# Changing a nanobody against nitrogen regulatory protein P-II

The target was nitrogen regulatory protein P-II from an unclassified Anderseniella.

Target sequence: MKTHKKKRIEIMIEAAALHRIIEILDRFGVTGYTVLPALAGRGMSGDWQRDDVFGDTARIVSVVCITDPSREESVLLATKGIVERYIGIVSVCDVEVLRSEHF

Starting nanobody, numbered sequentially along the chain: QVQLVETGGGLVQAGGSLRLSCAASGSTSGIANMGWFRQAPGKEREFVATILVSDDETYYADSVKGRFTISRDNGKNMVYLQMHSLKPEDTAIYYCAANARSTSGFGDGPNYWGQGTQVTVSS

Folding the sequences together gives this model.
Amino acid sequence: MKTHKKKRIEIMIEAAALHRIIEILDRFGVTGYTVLPALAGRGMSGDWQRDDVFGDTARIVSVVCITDPSREESVLLATKGIVERYIGIVSVCDVEVLRSEHF
Amino acid sequence: QVQLVETGGGLVQAGGSLRLSCAASGSTSGIANMGWFRQAPGKEREFVATILVSDDETYYADSVKGRFTISRDNGKNMVYLQMHSLKPEDTAIYYCAANARSTSGFGDGPNYWGQGTQVTVSS
């Protein structure tokens, strides 16, 4: 069974920032992403004010994409400013996928 | 298919400058971004800079920010890397890369690489 090495980028962020994140991914040609709603959680942004996070995780979404390693760092750099302005976090991990065409 | 050819590499003294060029040919209309990566002997390839075709927005690795500038020609098939204040640790093979927009599915489009051009910075 053949697998291909890619990067899985997950952007957990306030729903208000979703449009901006999607716009960046579209401009990079990374159009294979999935948006997932959060059901519950607790503050993860560190130095944010307590009043900006009320524990209503319906206001947090996760944007997930799997992309070629050559796009990883530039996508992360492009999203950094938005992630820093909103309550959010970006994580990256190495993955193997069964279909690499169009990743 | 897209072909990428790098030129402009060479030997330069520390503190010096060099400009790399990358010519893209073939089916280039789907390219979303172009950029540069480098690989020093015994190290993994690392990102240097990228430029978006749509609006020329640029992104740089921290190690080169302020010293390197990526740009595109009005002809849109040429990408340049202007390197200033070069250091011995910039010594590497520099690769031009292009990433195409996805046409369908859940992933990126195709990725293309040049053959590389050697940059050597002597002290």

All structures were predicted, and every binding outcome was computed from them rather than measured.

## Trial 1

CDR3 received A to W at position 100 and R to A at position 101. A100's backbone had hydrogen-bonded to target R71, and R101 had rested against target G29. I'd call the pair about neutral for predicted binding, and the starting design remained the parent. W100 kept the backbone bond, which needs no particular side chain. A101 only grazed G29, and binder N111 lost its hydrogen bond to target D68.

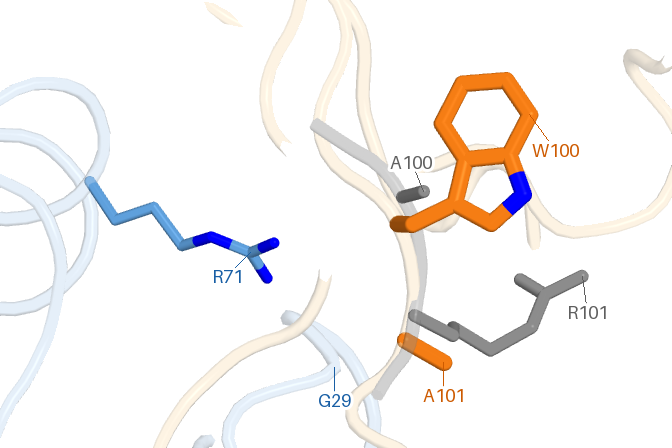
Positions 100 and 101 changed to W and A beside target G29 and R71, with old side chains gray, new ones orange and target residues blue. Here and below, any dashes link polar atoms that lie close in one sampled model; the description keeps to bonds found in a majority of the models.

## Trial 2

Next came G to L at position 107, where the CDR3 backbone had hydrogen-bonded to that of target H102. Modelled in complex, the variant seemed a far weaker binder and was dropped. It had no reliable placement, perhaps because the loop needed glycine's small size or flexibility.

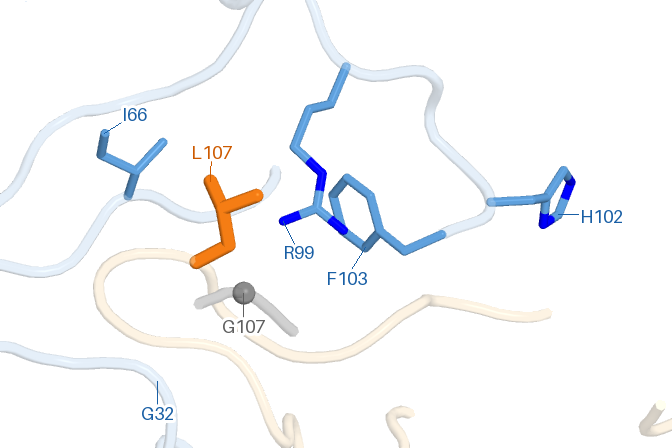
G to L at position 107, with target G32, I66, H102 and F103.

## Trial 3

The change was N to H at position 99, a CDR3 residue that had hydrogen-bonded to target S70 and touched target R71. It was predicted to improve binding and gave the new parent. Histidine kept both interactions and also packed against S70, suggesting that a polar ring filled the site better. Binder A32 gained contact with target F28, while binder T50 left target S74.

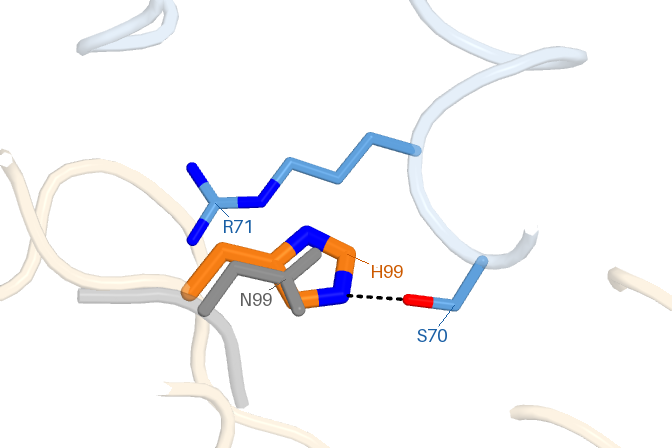
N to H at position 99, with target S70 and R71.

## Trial 4

This trial combined S to K at position 104 with F to W at position 106, both in CDR3. S104 had no persistent contact, and F106 had brushed target G32 and F103. The variant was expected to lose much of its affinity and was discarded. No dependable complex emerged, and neither change could be blamed individually.

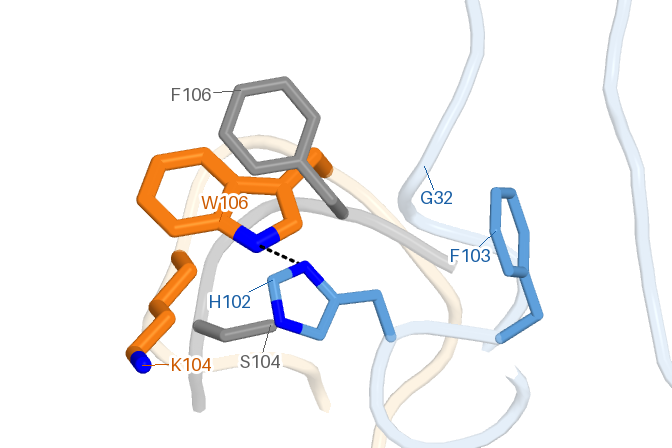
Positions 104 and 106 changed to K and W, with target G32, H102 and F103.

## Trial 5

N to T at position 33, in CDR1, accompanied S to K at position 104. N33 had grazed target F28, while S104 had no lasting partner. The modelled target was engaged about as well as by the parent, which stayed. T33 leaned on F28 as binder A32 lost it, and binder T50 regained target S74, plausibly an even trade. K104 still found no steady partner.

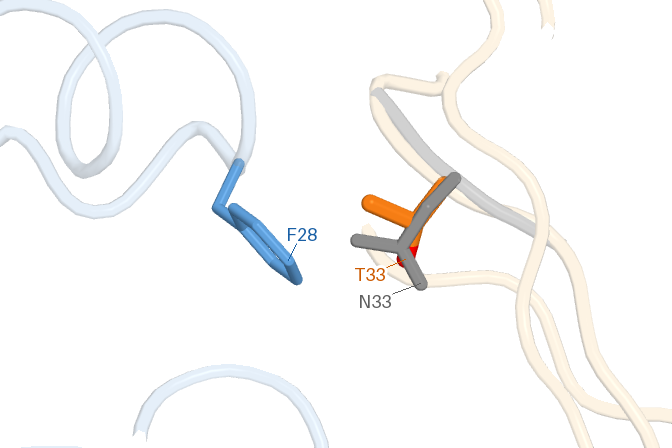
N to T at position 33, with target F28.

## Trial 6

The changes were N to F at position 33 and F to W at position 106, whose old residues had lightly touched target F28 and target G32 and F103, respectively. Predicted binding was judged better, and both were carried forward.

F33 spanned target F28, R71 and S74, and W106 settled against G32. The binder's G105 and G107 backbones gained hydrogen bonds to target T31, and its T50 regained S74. Binder F47 lost S74, and H99 lost its bond to target S70. The larger rings probably covered more surface, though neither was tested alone.

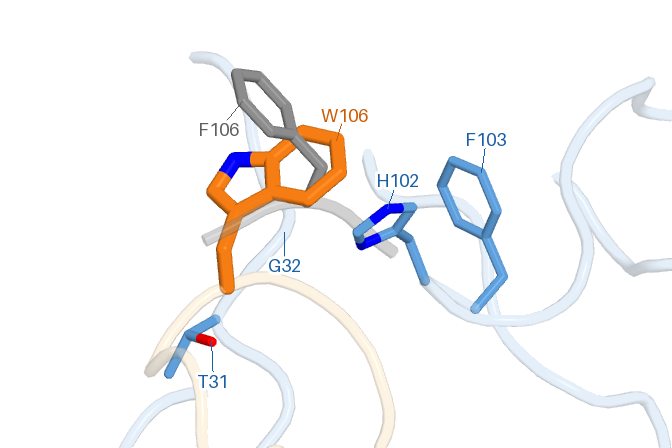
F to W at position 106, with target T31, G32, H102 and F103.

## Trial 7

A to E at position 32, in CDR1, was paired with W to N at position 106. These residues had lain against target F28 and G32, respectively. I'd call the pair a heavy loser for predicted binding, and it was not kept. The model found no convincing arrangement. A charge beside F28, the loss of the indole, or both could have been responsible.

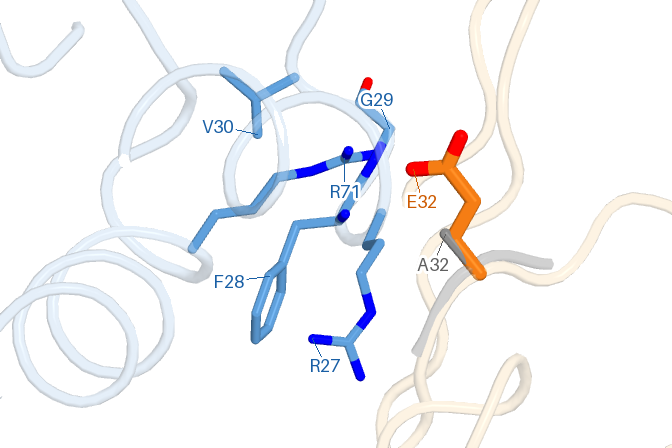
A to E at position 32, laid onto the parent's pose near target R27, F28 and G29.

## Trial 8

The change was G to F at position 107, whose backbone now hydrogen-bonded to target T31. The modelled variant appeared a far weaker binder and was set aside. As with leucine, its placement was uncertain, suggesting little room for a side chain.

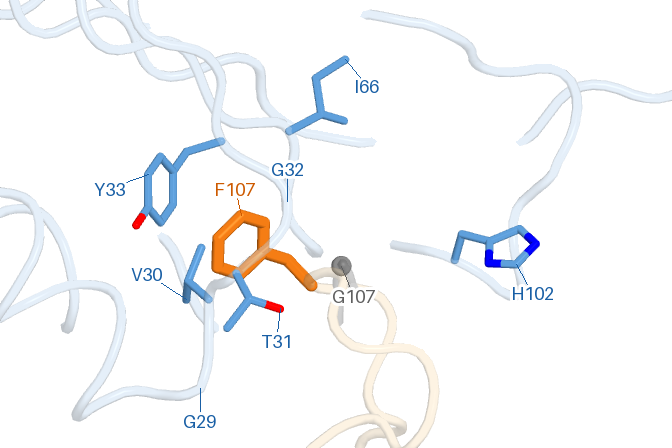
G to F at position 107, laid onto the parent's pose near target T31, G32 and I66.

## Trial 9

In CDR2, Y to M at position 59 replaced a ring that had touched target F28, L77 and A78. This was predicted to impair binding severely, so tyrosine stayed. No trustworthy complex resulted. Methionine is hydrophobic too, so the patch probably favored a broad, rigid ring.

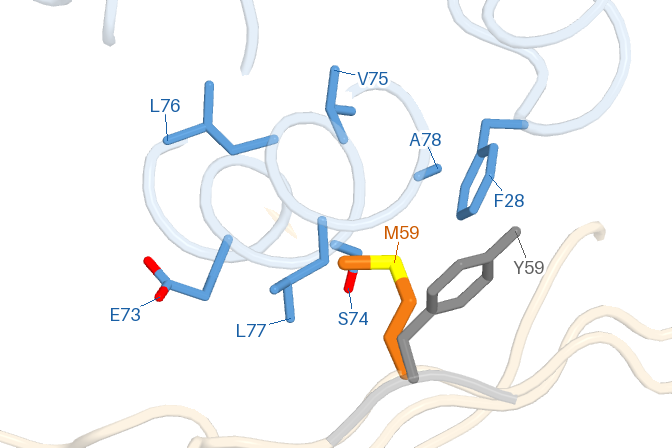
Y to M at position 59, laid onto the parent's pose near target F28, L77 and A78.

## Trial 10

F to L at position 33 altered the residue spanning target F28, R71 and S74. A large loss of affinity was expected, and the parent stood. Leucine reached only F28. Binder A32 lost F28 and G107 lost its bond to target T31, although binder F47 recovered S74. In this parent, the ring's reach seemed to support neighboring contacts too.

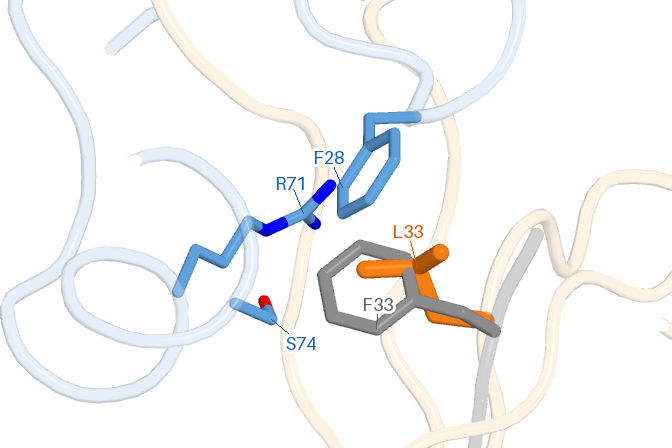
F to L at position 33, with target F28, R71 and S74.

## Trial 11

Next was D to H at position 108, in CDR3. The aspartate had formed a salt bridge with target R71 and hydrogen bonds to target T67 and the D68 backbone. The target was predicted to be engaged far worse, and the change was dropped. The complex was poorly defined, probably because histidine could not replace the carboxylate's charge and bonding geometry.

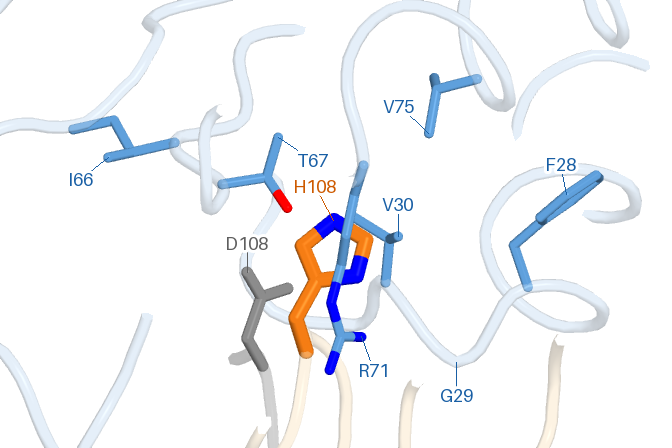
D to H at position 108, laid onto the parent's pose near target I66, T67 and R71.

## Trial 12

S to Y at position 54, in CDR2, came with G to Y at position 107. S54 had skimmed target R27, and G107's backbone had bonded to target T31. Computed binding was judged far worse, and neither was retained. No reliable placement emerged. Given the earlier results at 107, that change could have sufficed, leaving Y54's effect unknown.

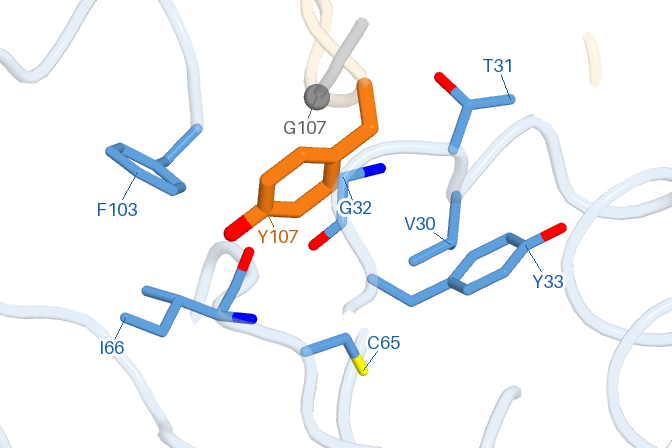
G to Y at position 107, laid onto the parent's pose near target T31, G32 and Y33.

## Trial 13

This trial made A to Y at position 100 and R to H at position 101. A100's backbone had bonded to target R71, and R101 had touched target G29. I'd call the pair a winner for predicted binding, and it gave the new parent. Y100 and H101 kept those same interactions, so the contacts did not explain the gain, and neither change could be credited alone.

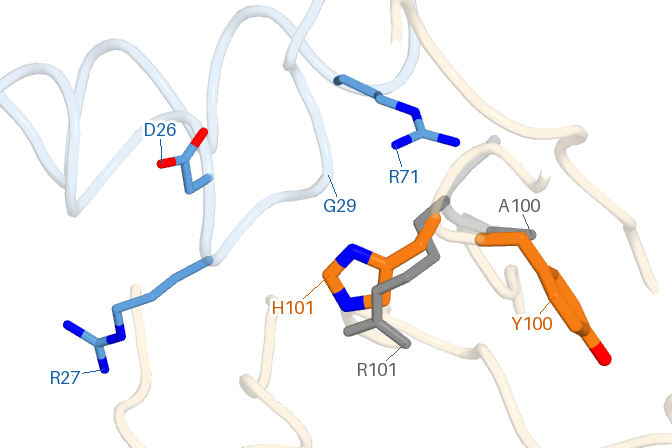
Positions 100 and 101 changed to Y and H, with target D26, R27, G29 and R71.

## Trial 14

H to L at position 99 replaced the ring lying against target S70 and R71. In the model this seemed a far weaker binder, so histidine stayed. The variant had no settled position. Since asparagine and histidine had both been accommodated, this polar site probably disfavored a branched hydrocarbon.

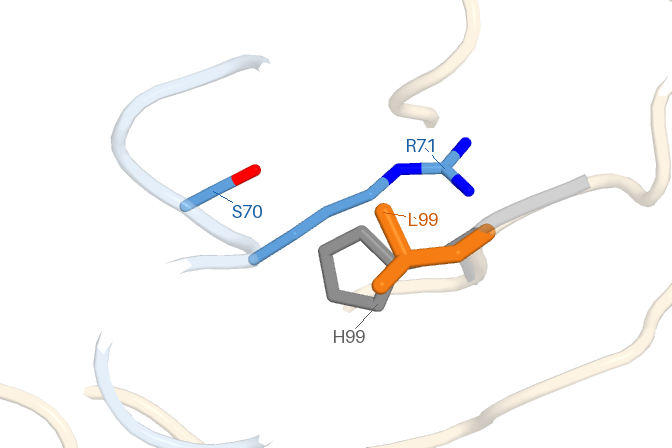
H to L at position 99, laid onto the parent's pose near target S70 and R71.

## Trial 15

F to N at position 33 was combined with H to P at position 101. F33 had covered target F28, R71 and S74, and H101 had touched target G29. The pair was predicted to impair binding greatly and was discarded. No credible complex formed. Proline may have distorted CDR3, but trial 4 had also paired N33 with W106, hinting that the tryptophan needed F33.

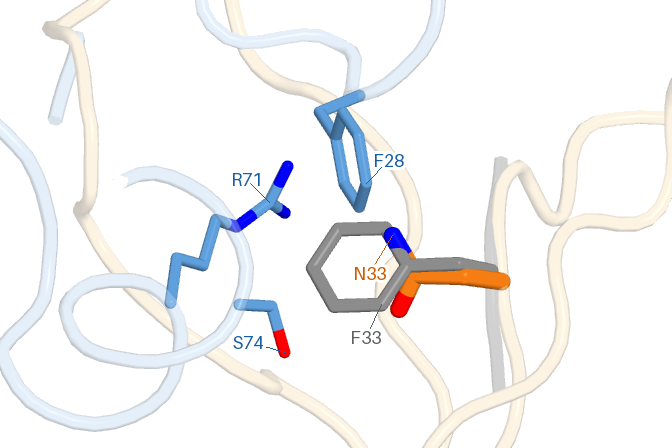
F to N at position 33, laid onto the parent's pose near target F28, R71 and S74.

## Trial 16

CDR3 received G to D at position 105 and D to I at position 108. G105's backbone had bonded to target T31, while D108 had engaged target T67, D68, R71 and F103. The variant was expected to lose much affinity and was not kept. Its placement was unresolved. Losing the salt bridge was a likely cause, though D105 may have contributed.

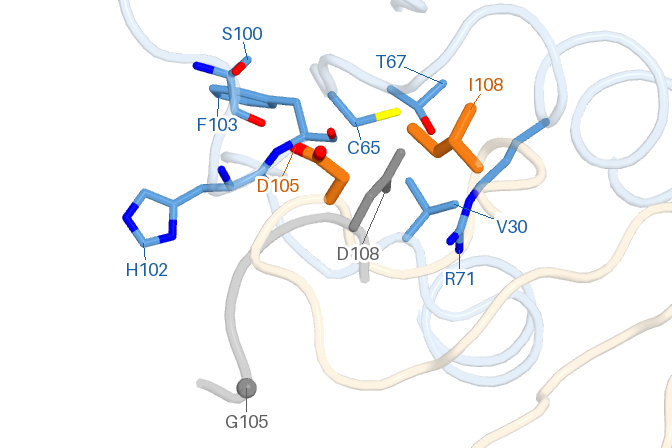
Positions 105 and 108 changed to D and I, laid onto the parent's pose near target T67, R71 and F103.

## What the predictions favor

The best design came from trial 13. It carried F33, H99, Y100, H101 and W106, and was predicted to bind far better than the starting nanobody.

Final sequence: QVQLVETGGGLVQAGGSLRLSCAASGSTSGIAFMGWFRQAPGKEREFVATILVSDDETYYADSVKGRFTISRDNGKNMVYLQMHSLKPEDTAIYYCAAHYHSTSGWGDGPNYWGQGTQVTVSS

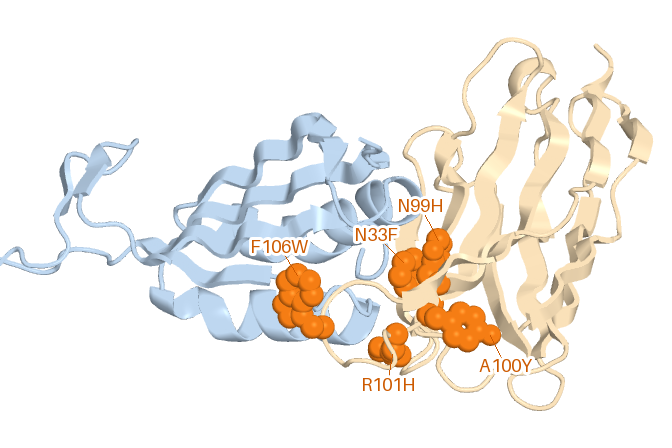
The final complex, with the target pale blue, the binder pale orange and side chains that differ from the start as orange spheres.

The predictions favor aromatic rings around target F28: binder F33 reaching across to R71 and S74, and Y59 extending to L77 and A78. Target R71 and its neighbors call for polar partners, with a carboxylate at binder position 108 and histidine at 99. Glycine suits 107, where the backbone meets target T31. W106 was favored together with F33, and Y100 together with H101.

Other binder contacts were never varied. D55 and E57 formed salt bridges with target R27, L52 touched R27 and F28, and framework F37, F47 and W113 covered the helix bearing target S70, E73 and L77.

The predictions argue against bulk at binder position 107, removing the charge at 108, leucine at 99, and trading the rings at 33 or 59 for aliphatic side chains.